User: The target is a bacterial PIN domain-containing protein.

Target sequence: MSYLLDTHVFLWALSNPDRIRSEIRALILNPLYPVFISAISAVEISIKQTLGKLQAPNNLEQEIEKRGFQTLALEYRHGARLRHLPNHHQDPFDRLLLAQALEESLTLITHDKKLTSYSAKVLLT

Starting nanobody binder, numbered sequentially: QVQLVETGGGLVQAGGSLRLSCVASGGTSSNDRMGWFRQAPGKERDFVAGIIVENGTTYYQDSVKGRFTISRDNAKNTVYLQMNSLKPEDTAVYYCKAYVGNSGRPSRGRDVWGRGTLVTVSS

Predicted structure:
Amino acid sequence: MSYLLDTHVFLWALSNPDRIRSEIRALILNPLYPVFISAISAVEISIKQTLGKLQAPNNLEQEIEKRGFQTLALEYRHGARLRHLPNHHQDPFDRLLLAQALEESLTLITHDKKLTSYSAKVLLT
Amino acid sequence: QVQLVETGGGLVQAGGSLRLSCVASGGTSSNDRMGWFRQAPGKERDFVAGIIVENGTTYYQDSVKGRFTISRDNAKNTVYLQMNSLKPEDTAVYYCKAYVGNSGRPSRGRDVWGRGTLVTVSS
Repeated sequence: MSYLLDTHVFLWALSNPDRIRSEIRALILNPLYPVFISAISAVEISIKQTLGKLQAPNNLEQEIEKRGFQTLALEYRHGARLRHLPNHHQDPFDRLLLAQALEESLTLITHDKKLTSYSAKVLLT
Repeated sequence: QVQLVETGGGLVQAGGSLRLSCVASGGTSSNDRMGWFRQAPGKERDFVAGIIVENGTTYYQDSVKGRFTISRDNAKNTVYLQMNSLKPEDTAVYYCKAYVGNSGRPSRGRDVWGRGTLVTVSS
């Protein structure tokens, strides 16, 4: 079983882990369940931090490695998957994270309950 | 292709020590995650300790911190669990597990389990 964190859950894992439900926190801490952080989250953080809409710790790549998370590259097939998703009023970053999770058969961990309507492979926290 | 064989289980008195070994055969990956689970009679299989093969980072369940140590010998493709200060509640079948990753395609990673080794801690 492998997981993809959305951007906010990733940042909570680094700075505010108590905002993550305790059973989800236990999943993230178990090193035998691979946890991925998407390149999309790096884009989202960079854009929103520059706009003053998000705060993130420095040295994100080092924090990913320290916690045993793995980075996940964005591939053409992830973007192509968007064409097959229902068009709901969703943040484009969230839509692309969901498309990537579906294409790679990952369980997406998210704070946004609106994403649960897309697939049973969305885990709300 | 990857196969795991556990050894080192047995009967030991409370307060004693055992060292479990898990030998991996059939290949290695720089992203392998290996670890130990245990299953006590009538209970579910629980995480005990894990190691990320690439960088040697280790993780432990709280109940074993300070008593158990996981380590790896790269030359022997072997992961060890040193178990000290054993208690009767540590009695279980101990299983070695590996996650053999595939960088770039997470859906191609696979879990591999050993057959288990019995550890009995008598009071």

Advisor: All structures and outcomes here are computed predictions, untested by experiment.

User: Binder Asn55 in CDR2 grazes target Glu65, and Ser107 in CDR3 grazes target Glu104. Is Asn55Ser/Ser107Tyr predicted to bind better or worse than the starting baseline?

Advisor: Worse, with no reliable pose predicted. Tyrosine may be too bulky beside target Glu104, but either mutation could be responsible.

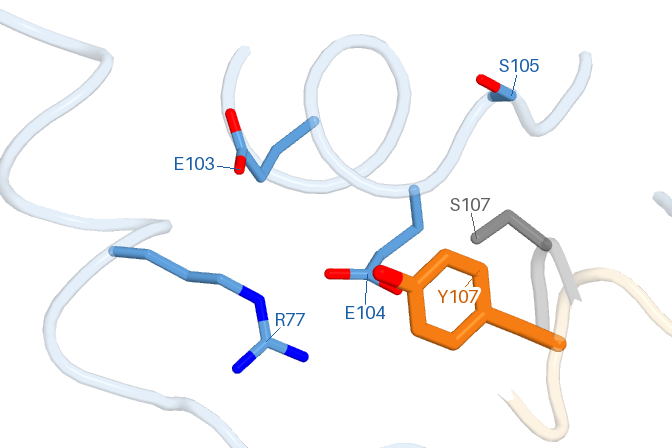
Ser107Tyr on the baseline pose near target Arg77 and Glu104, with the old side chain gray, the new orange and target residues blue. Each close-up shows one of several predicted models, with close polar atoms joined by dashes; the text follows the consensus of the predictions, so the two can differ.

User: Ile52 in CDR2 rests against target Gly68, and Tyr99 in CDR3 against target Pro34. Would Ile52Asn/Tyr99Val bind better or worse?

Advisor: Far better in the prediction, making it the new baseline. Val99 meets both target Leu32 and Pro34, while Asn52 only brushes target Pro31 and Gly68. Binder Arg105 loses its salt bridge to target Glu104. Compact valine may fit this hydrophobic patch better than tyrosine, though the two mutations' effects cannot be separated.

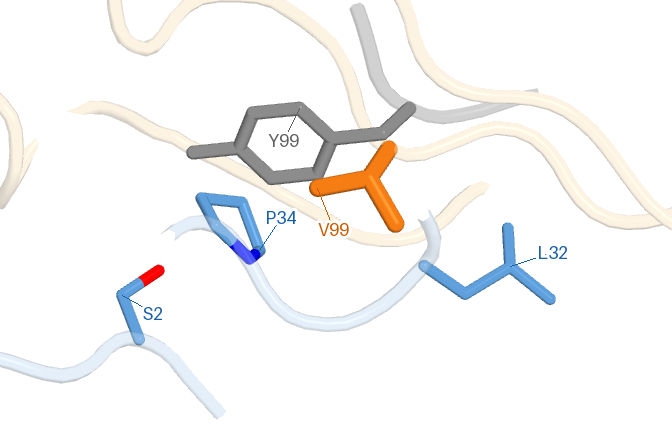
Tyr99Val with target Ser2, Leu32 and Pro34.

User: Tag Asn52Val/Val99Ala, which changes those same two residues, as better, worse or tie.

Advisor: Far worse by prediction, and its placement is uncertain. Alanine may be too short to cover target Leu32 and Pro34, or losing the polar Asn52 may matter.

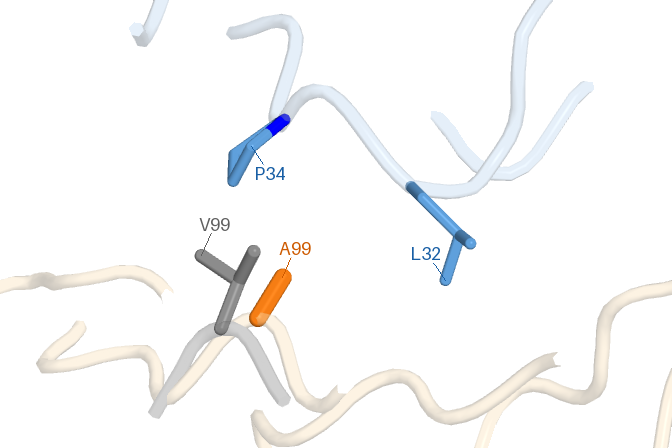
Val99Ala with target Leu32 and Pro34.

User: In CDR1, Arg33 hydrogen-bonds to the backbone of target Pro31 and Gly68 and lies against Pro31 and Leu32. Gly35 skims target Leu32. Is Arg33Lys/Gly35Asn worse?

Advisor: Yes, it is predicted to be far worse, with no dependable pose. Lysine keeps the charge but probably cannot bridge two backbone carbonyls as arginine's branched tip can. Asn35 may also crowd target Leu32.

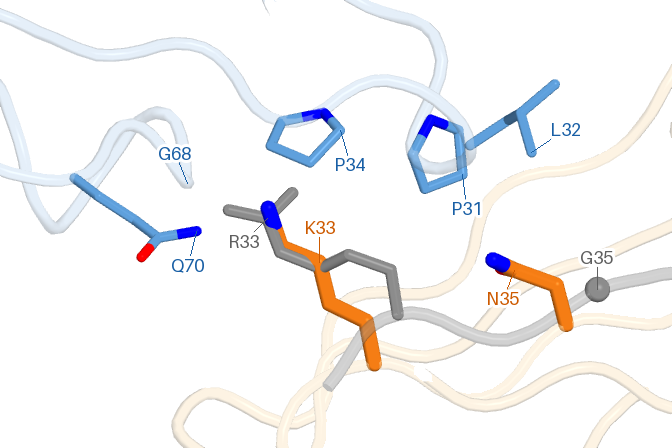
Arg33Lys/Gly35Asn with target Pro31, Leu32 and Gly68.

User: Gly101 in CDR3 has no consistent target contact. Tell me whether Gly101Val leaves binding better or worse.

Advisor: Predicted binding is better, and this becomes the baseline. Val101 nestles against target Pro34, Phe36 and Gln70, and binder Ser103 gains a hydrogen bond to that glutamine. Valine likely covers nonpolar surface that glycine left bare, and may steady the loop.

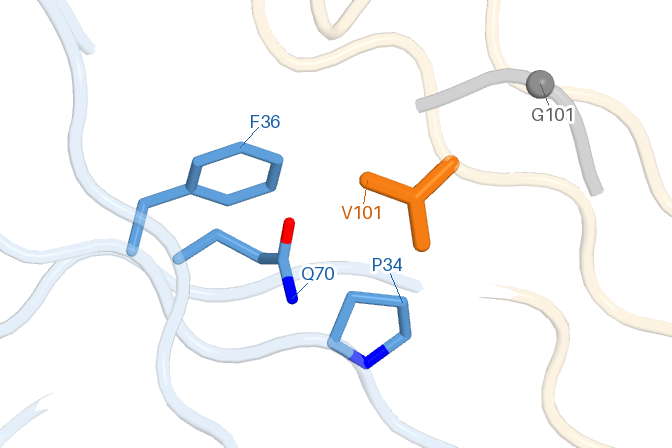
Gly101Val with target Pro34, Phe36 and Gln70, the old binder laid onto the new pose.

User: Gly109 in CDR3 also lacks a lasting contact. Would Gly109Asn be better or worse?

Advisor: Neither; expected binding is about the same, so Gly109 stays. Asn109 hydrogen-bonds to target Ser2, but binder Val101 loses target Phe36. The gain and loss may cancel.

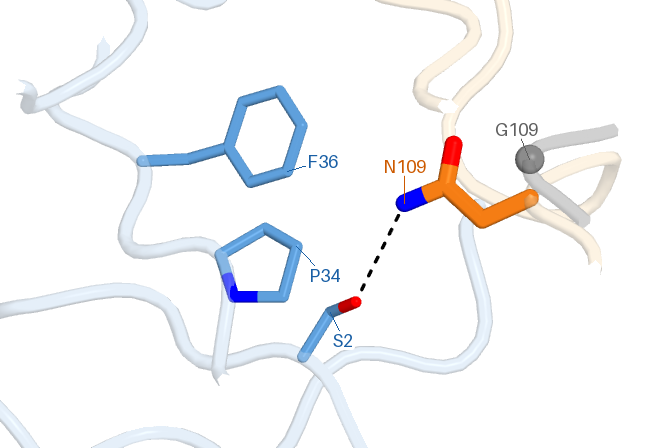
Gly109Asn with target Ser2, Pro34 and Phe36.

User: Gly50 in CDR2 lightly touches target Pro31 and Leu32, and Ser103 in CDR3 has that bond to target Gln70. How would you tag Gly50Ser/Ser103Leu?

Advisor: A predicted tie, so the baseline holds. Ser50 hydrogen-bonds to target Asn30 and meets Leu32. Leu103 leans on target Gln70 without the hydrogen bond, and binder Val101 loses target Phe36 and Gln70. Contacts seem to be traded with little net gain.

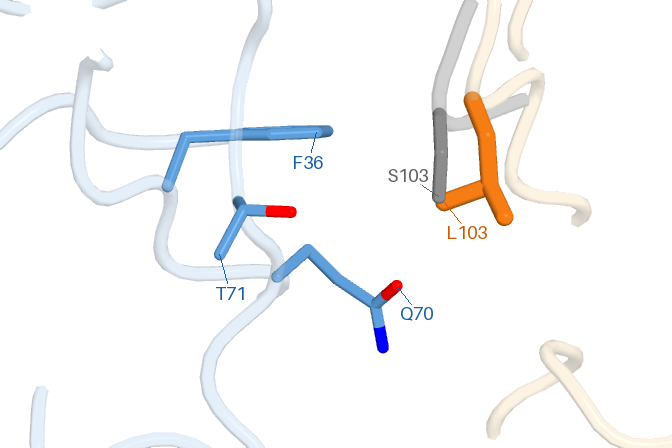
Ser103Leu with target Phe36, Gln70 and Thr71.

User: Is Gly35Asp alone, at the CDR1 glycine skimming target Leu32, worse than the baseline?

Advisor: Yes, far worse in the model, which cannot place it reliably. A charged side chain probably suits this hydrophobic spot poorly. Crowding, near the target or within the nanobody, would fit the Asn35 mutant too.

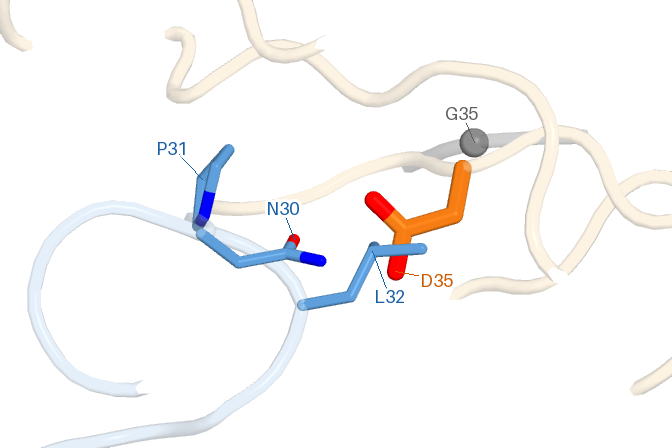
Gly35Asp on the baseline pose with target Asn30, Pro31 and Leu32.

User: Gly50 sits by target Pro31 and Leu32, and Asn102 in CDR3 just reaches target Phe36. Does Gly50Glu/Asn102Phe leave binding better or worse?

Advisor: Predicted binding is far worse, and no clear pose emerges. Position 50 accepted serine, but a long, charged glutamate may not fit beside those nonpolar target residues. The bulk of Phe102 could also be responsible.

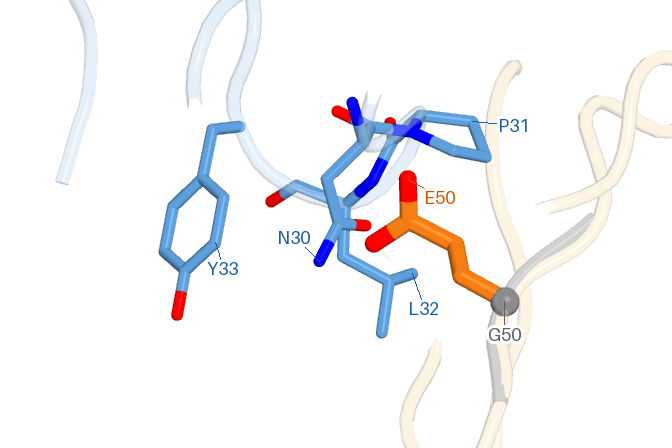
Gly50Glu on the baseline pose with target Asn30, Pro31, Leu32 and Tyr33.

User: Asn31 in CDR1 grazes target Gln70. Would Asn31Leu/Gly50Val, again changing the glycine by target Leu32, bind better or worse?

Advisor: Far worse by prediction, with an uncertain pose. Valine is uncharged, so the serine, glutamate and valine mutants together suggest limited room at position 50. Each carries a second mutation, however, and here Leu31 may contribute.

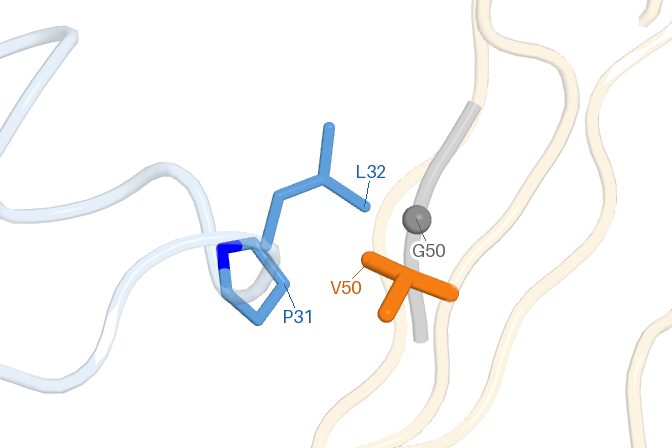
Gly50Val with target Pro31 and Leu32.

User: Tyr59 in CDR2 now lies against target Ala26, Leu29 and Asn30. Is Tyr59Phe better, worse or a tie?

Advisor: A tie in the prediction, so Tyr59 stays. Phenylalanine keeps the same contacts, suggesting that the ring does the work and the hydroxyl adds little.

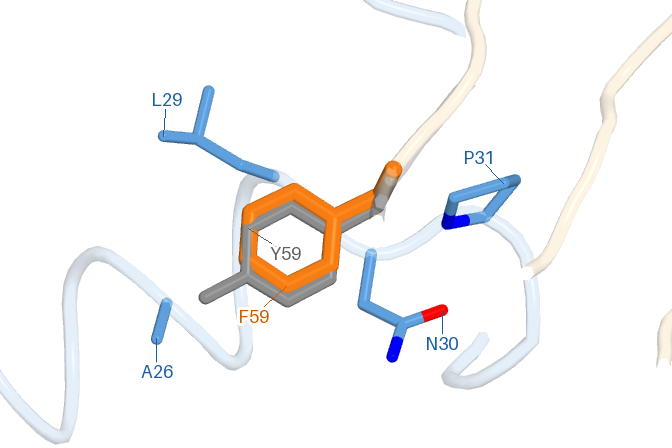
Tyr59Phe with target Ala26, Leu29, Asn30 and Pro31.

User: Arg105 in CDR3 lies against target Arg77, close to its like charge. Is Arg105Asp worse?

Advisor: Yes, it is predicted to be far worse. Asp105 finds no steady partner. Binder Tyr59 gains target Pro31, but Val101 loses target Phe36, and the hydrogen bonds from Ser103 to target Gln70 and from Gly104's backbone to target Arg77 disappear. Arginines can stack despite their charges, whereas short aspartate may lose that support and be repelled by nearby target Glu104.

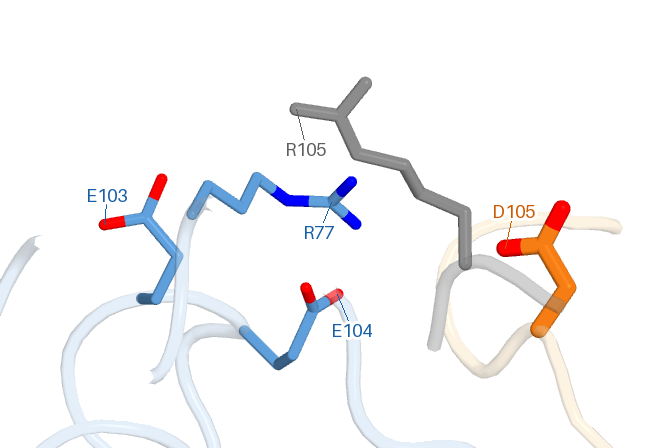
Arg105Asp with target Arg77, Glu103 and Glu104.

User: Ile51 in CDR2 makes only slight contact with target Pro31. Tell me whether Ile51His leaves binding better or worse.

Advisor: Neither; modelled binding looks about equal, so Ile51 stays. Histidine is just as marginal there, suggesting this side chain adds little to the interface. Binder Asn55 gains a hydrogen bond to the backbone of target Lys66, without evident benefit.

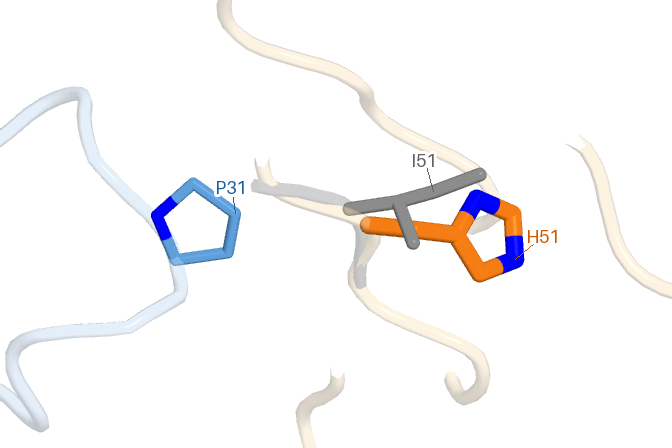
Ile51His with target Pro31.

User: In CDR2, Asn55 brushes target Glu65, Lys66 and Gly68, and Thr57 brushes target Pro31. Would Asn55Thr/Thr57Asn be better or worse?

Advisor: Better in the prediction, and both mutations join the baseline. Asn57 hydrogen-bonds to the backbone of target Lys66, while Thr55 only skims target Glu65 and Gly68. The new amide may anchor CDR2, but neither mutation is isolated, and a similar bond from Asn55 brought no gain in the previous mutant.

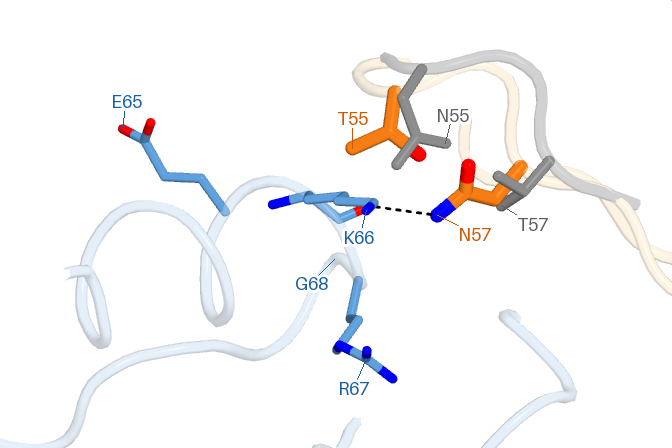
Asn55Thr/Thr57Asn with target Glu65, Lys66, Arg67 and Gly68.

User: Gly109 still has no steady partner. How would you tag Gly109Asn on this baseline?

Advisor: Again a predicted tie, and it is not kept. Asn109 bonds to target Ser2 while binder Val101 loses target Phe36, so the apparent trade persists despite the CDR2 changes.

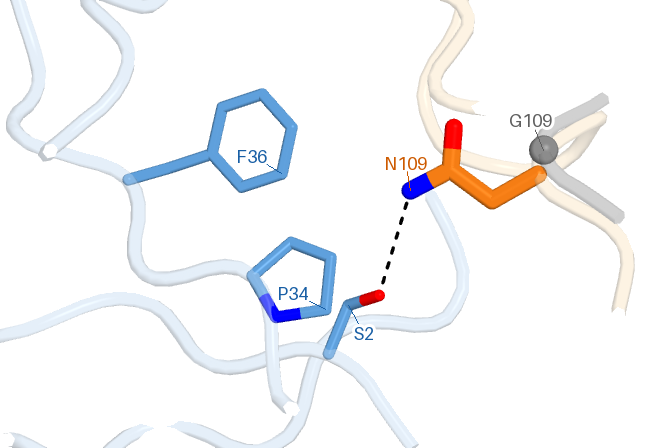
Gly109Asn with target Ser2, Pro34 and Phe36.

User: Tyr59 rests on target Ala26, Leu29 and Asn30, and Asn102 grazes target Phe36. Is Tyr59Trp/Asn102Arg worse?

Advisor: Yes, predicted binding is far worse, with no trustworthy pose. Tryptophan may overfill a site that accepts tyrosine or phenylalanine. Alternatively, position 102 may not tolerate bulk, which would also fit the Phe102 mutant.

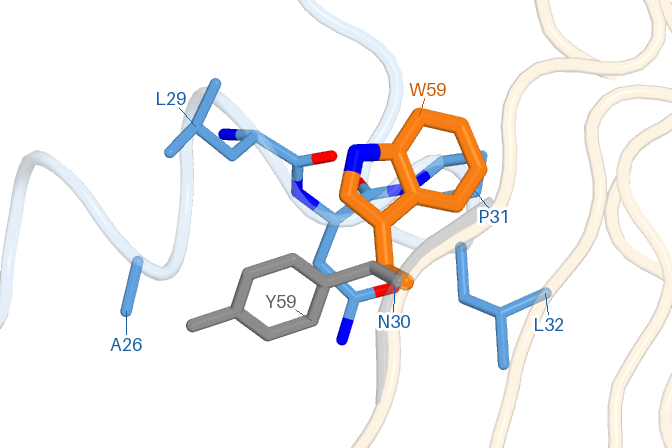
Tyr59Trp on the baseline pose with target Ala26, Leu29 and Asn30.

User: Which design is best overall, and what does this target want?

Advisor: The best carries Ile52Asn/Asn55Thr/Thr57Asn/Tyr99Val/Gly101Val. It is predicted to bind far better than the start, with a confidently modelled interface.

Final sequence: QVQLVETGGGLVQAGGSLRLSCVASGGTSSNDRMGWFRQAPGKERDFVAGINVETGNTYYQDSVKGRFTISRDNAKNTVYLQMNSLKPEDTAVYYCKAVVVNSGRPSRGRDVWGRGTLVTVSS

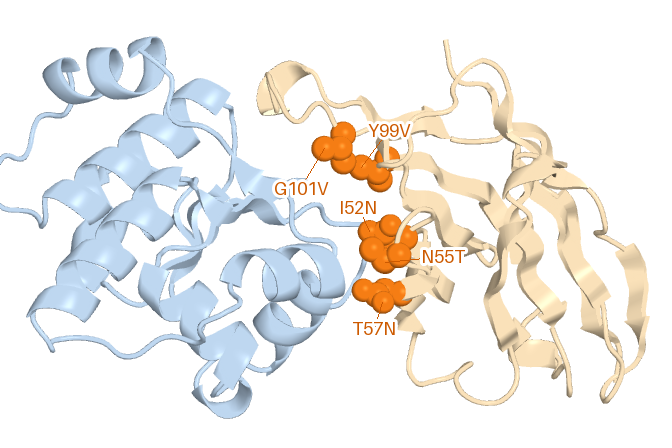
The final complex, target pale blue and binder pale orange, with side chains that differ from the start as orange spheres.

The predictions favor close hydrophobic cover of target Leu32, Pro34 and Phe36, supplied by compact valines at binder positions 99 and 101, framework Phe37 and Phe47, and Pro106. Binder position 59 suits tyrosine or phenylalanine against target Ala26, Leu29 and Asn30.

Polar contacts surround this patch. Binder Arg33 bonds to the backbone of target Pro31 and Gly68, Asn57 to that of target Lys66, and Ser103 to target Gln70. The backbones of binder Gly104 and Ser107 bond to target Arg77 and Glu104 respectively. Binder Arg105 lies against target Arg77 and, in this design, again forms a salt bridge with Glu104.

The predictions favor keeping glycine at binder position 35 and disfavor aspartate there or at 105. Less certainly, because those mutations come in pairs, they favor keeping Arg33 and Asn52 and avoiding anything larger than serine at 50, tryptophan at 59, alanine at 99, or bulk at 102 and 107. An added hydrogen bond brings no predicted gain when hydrophobic contact is lost with it.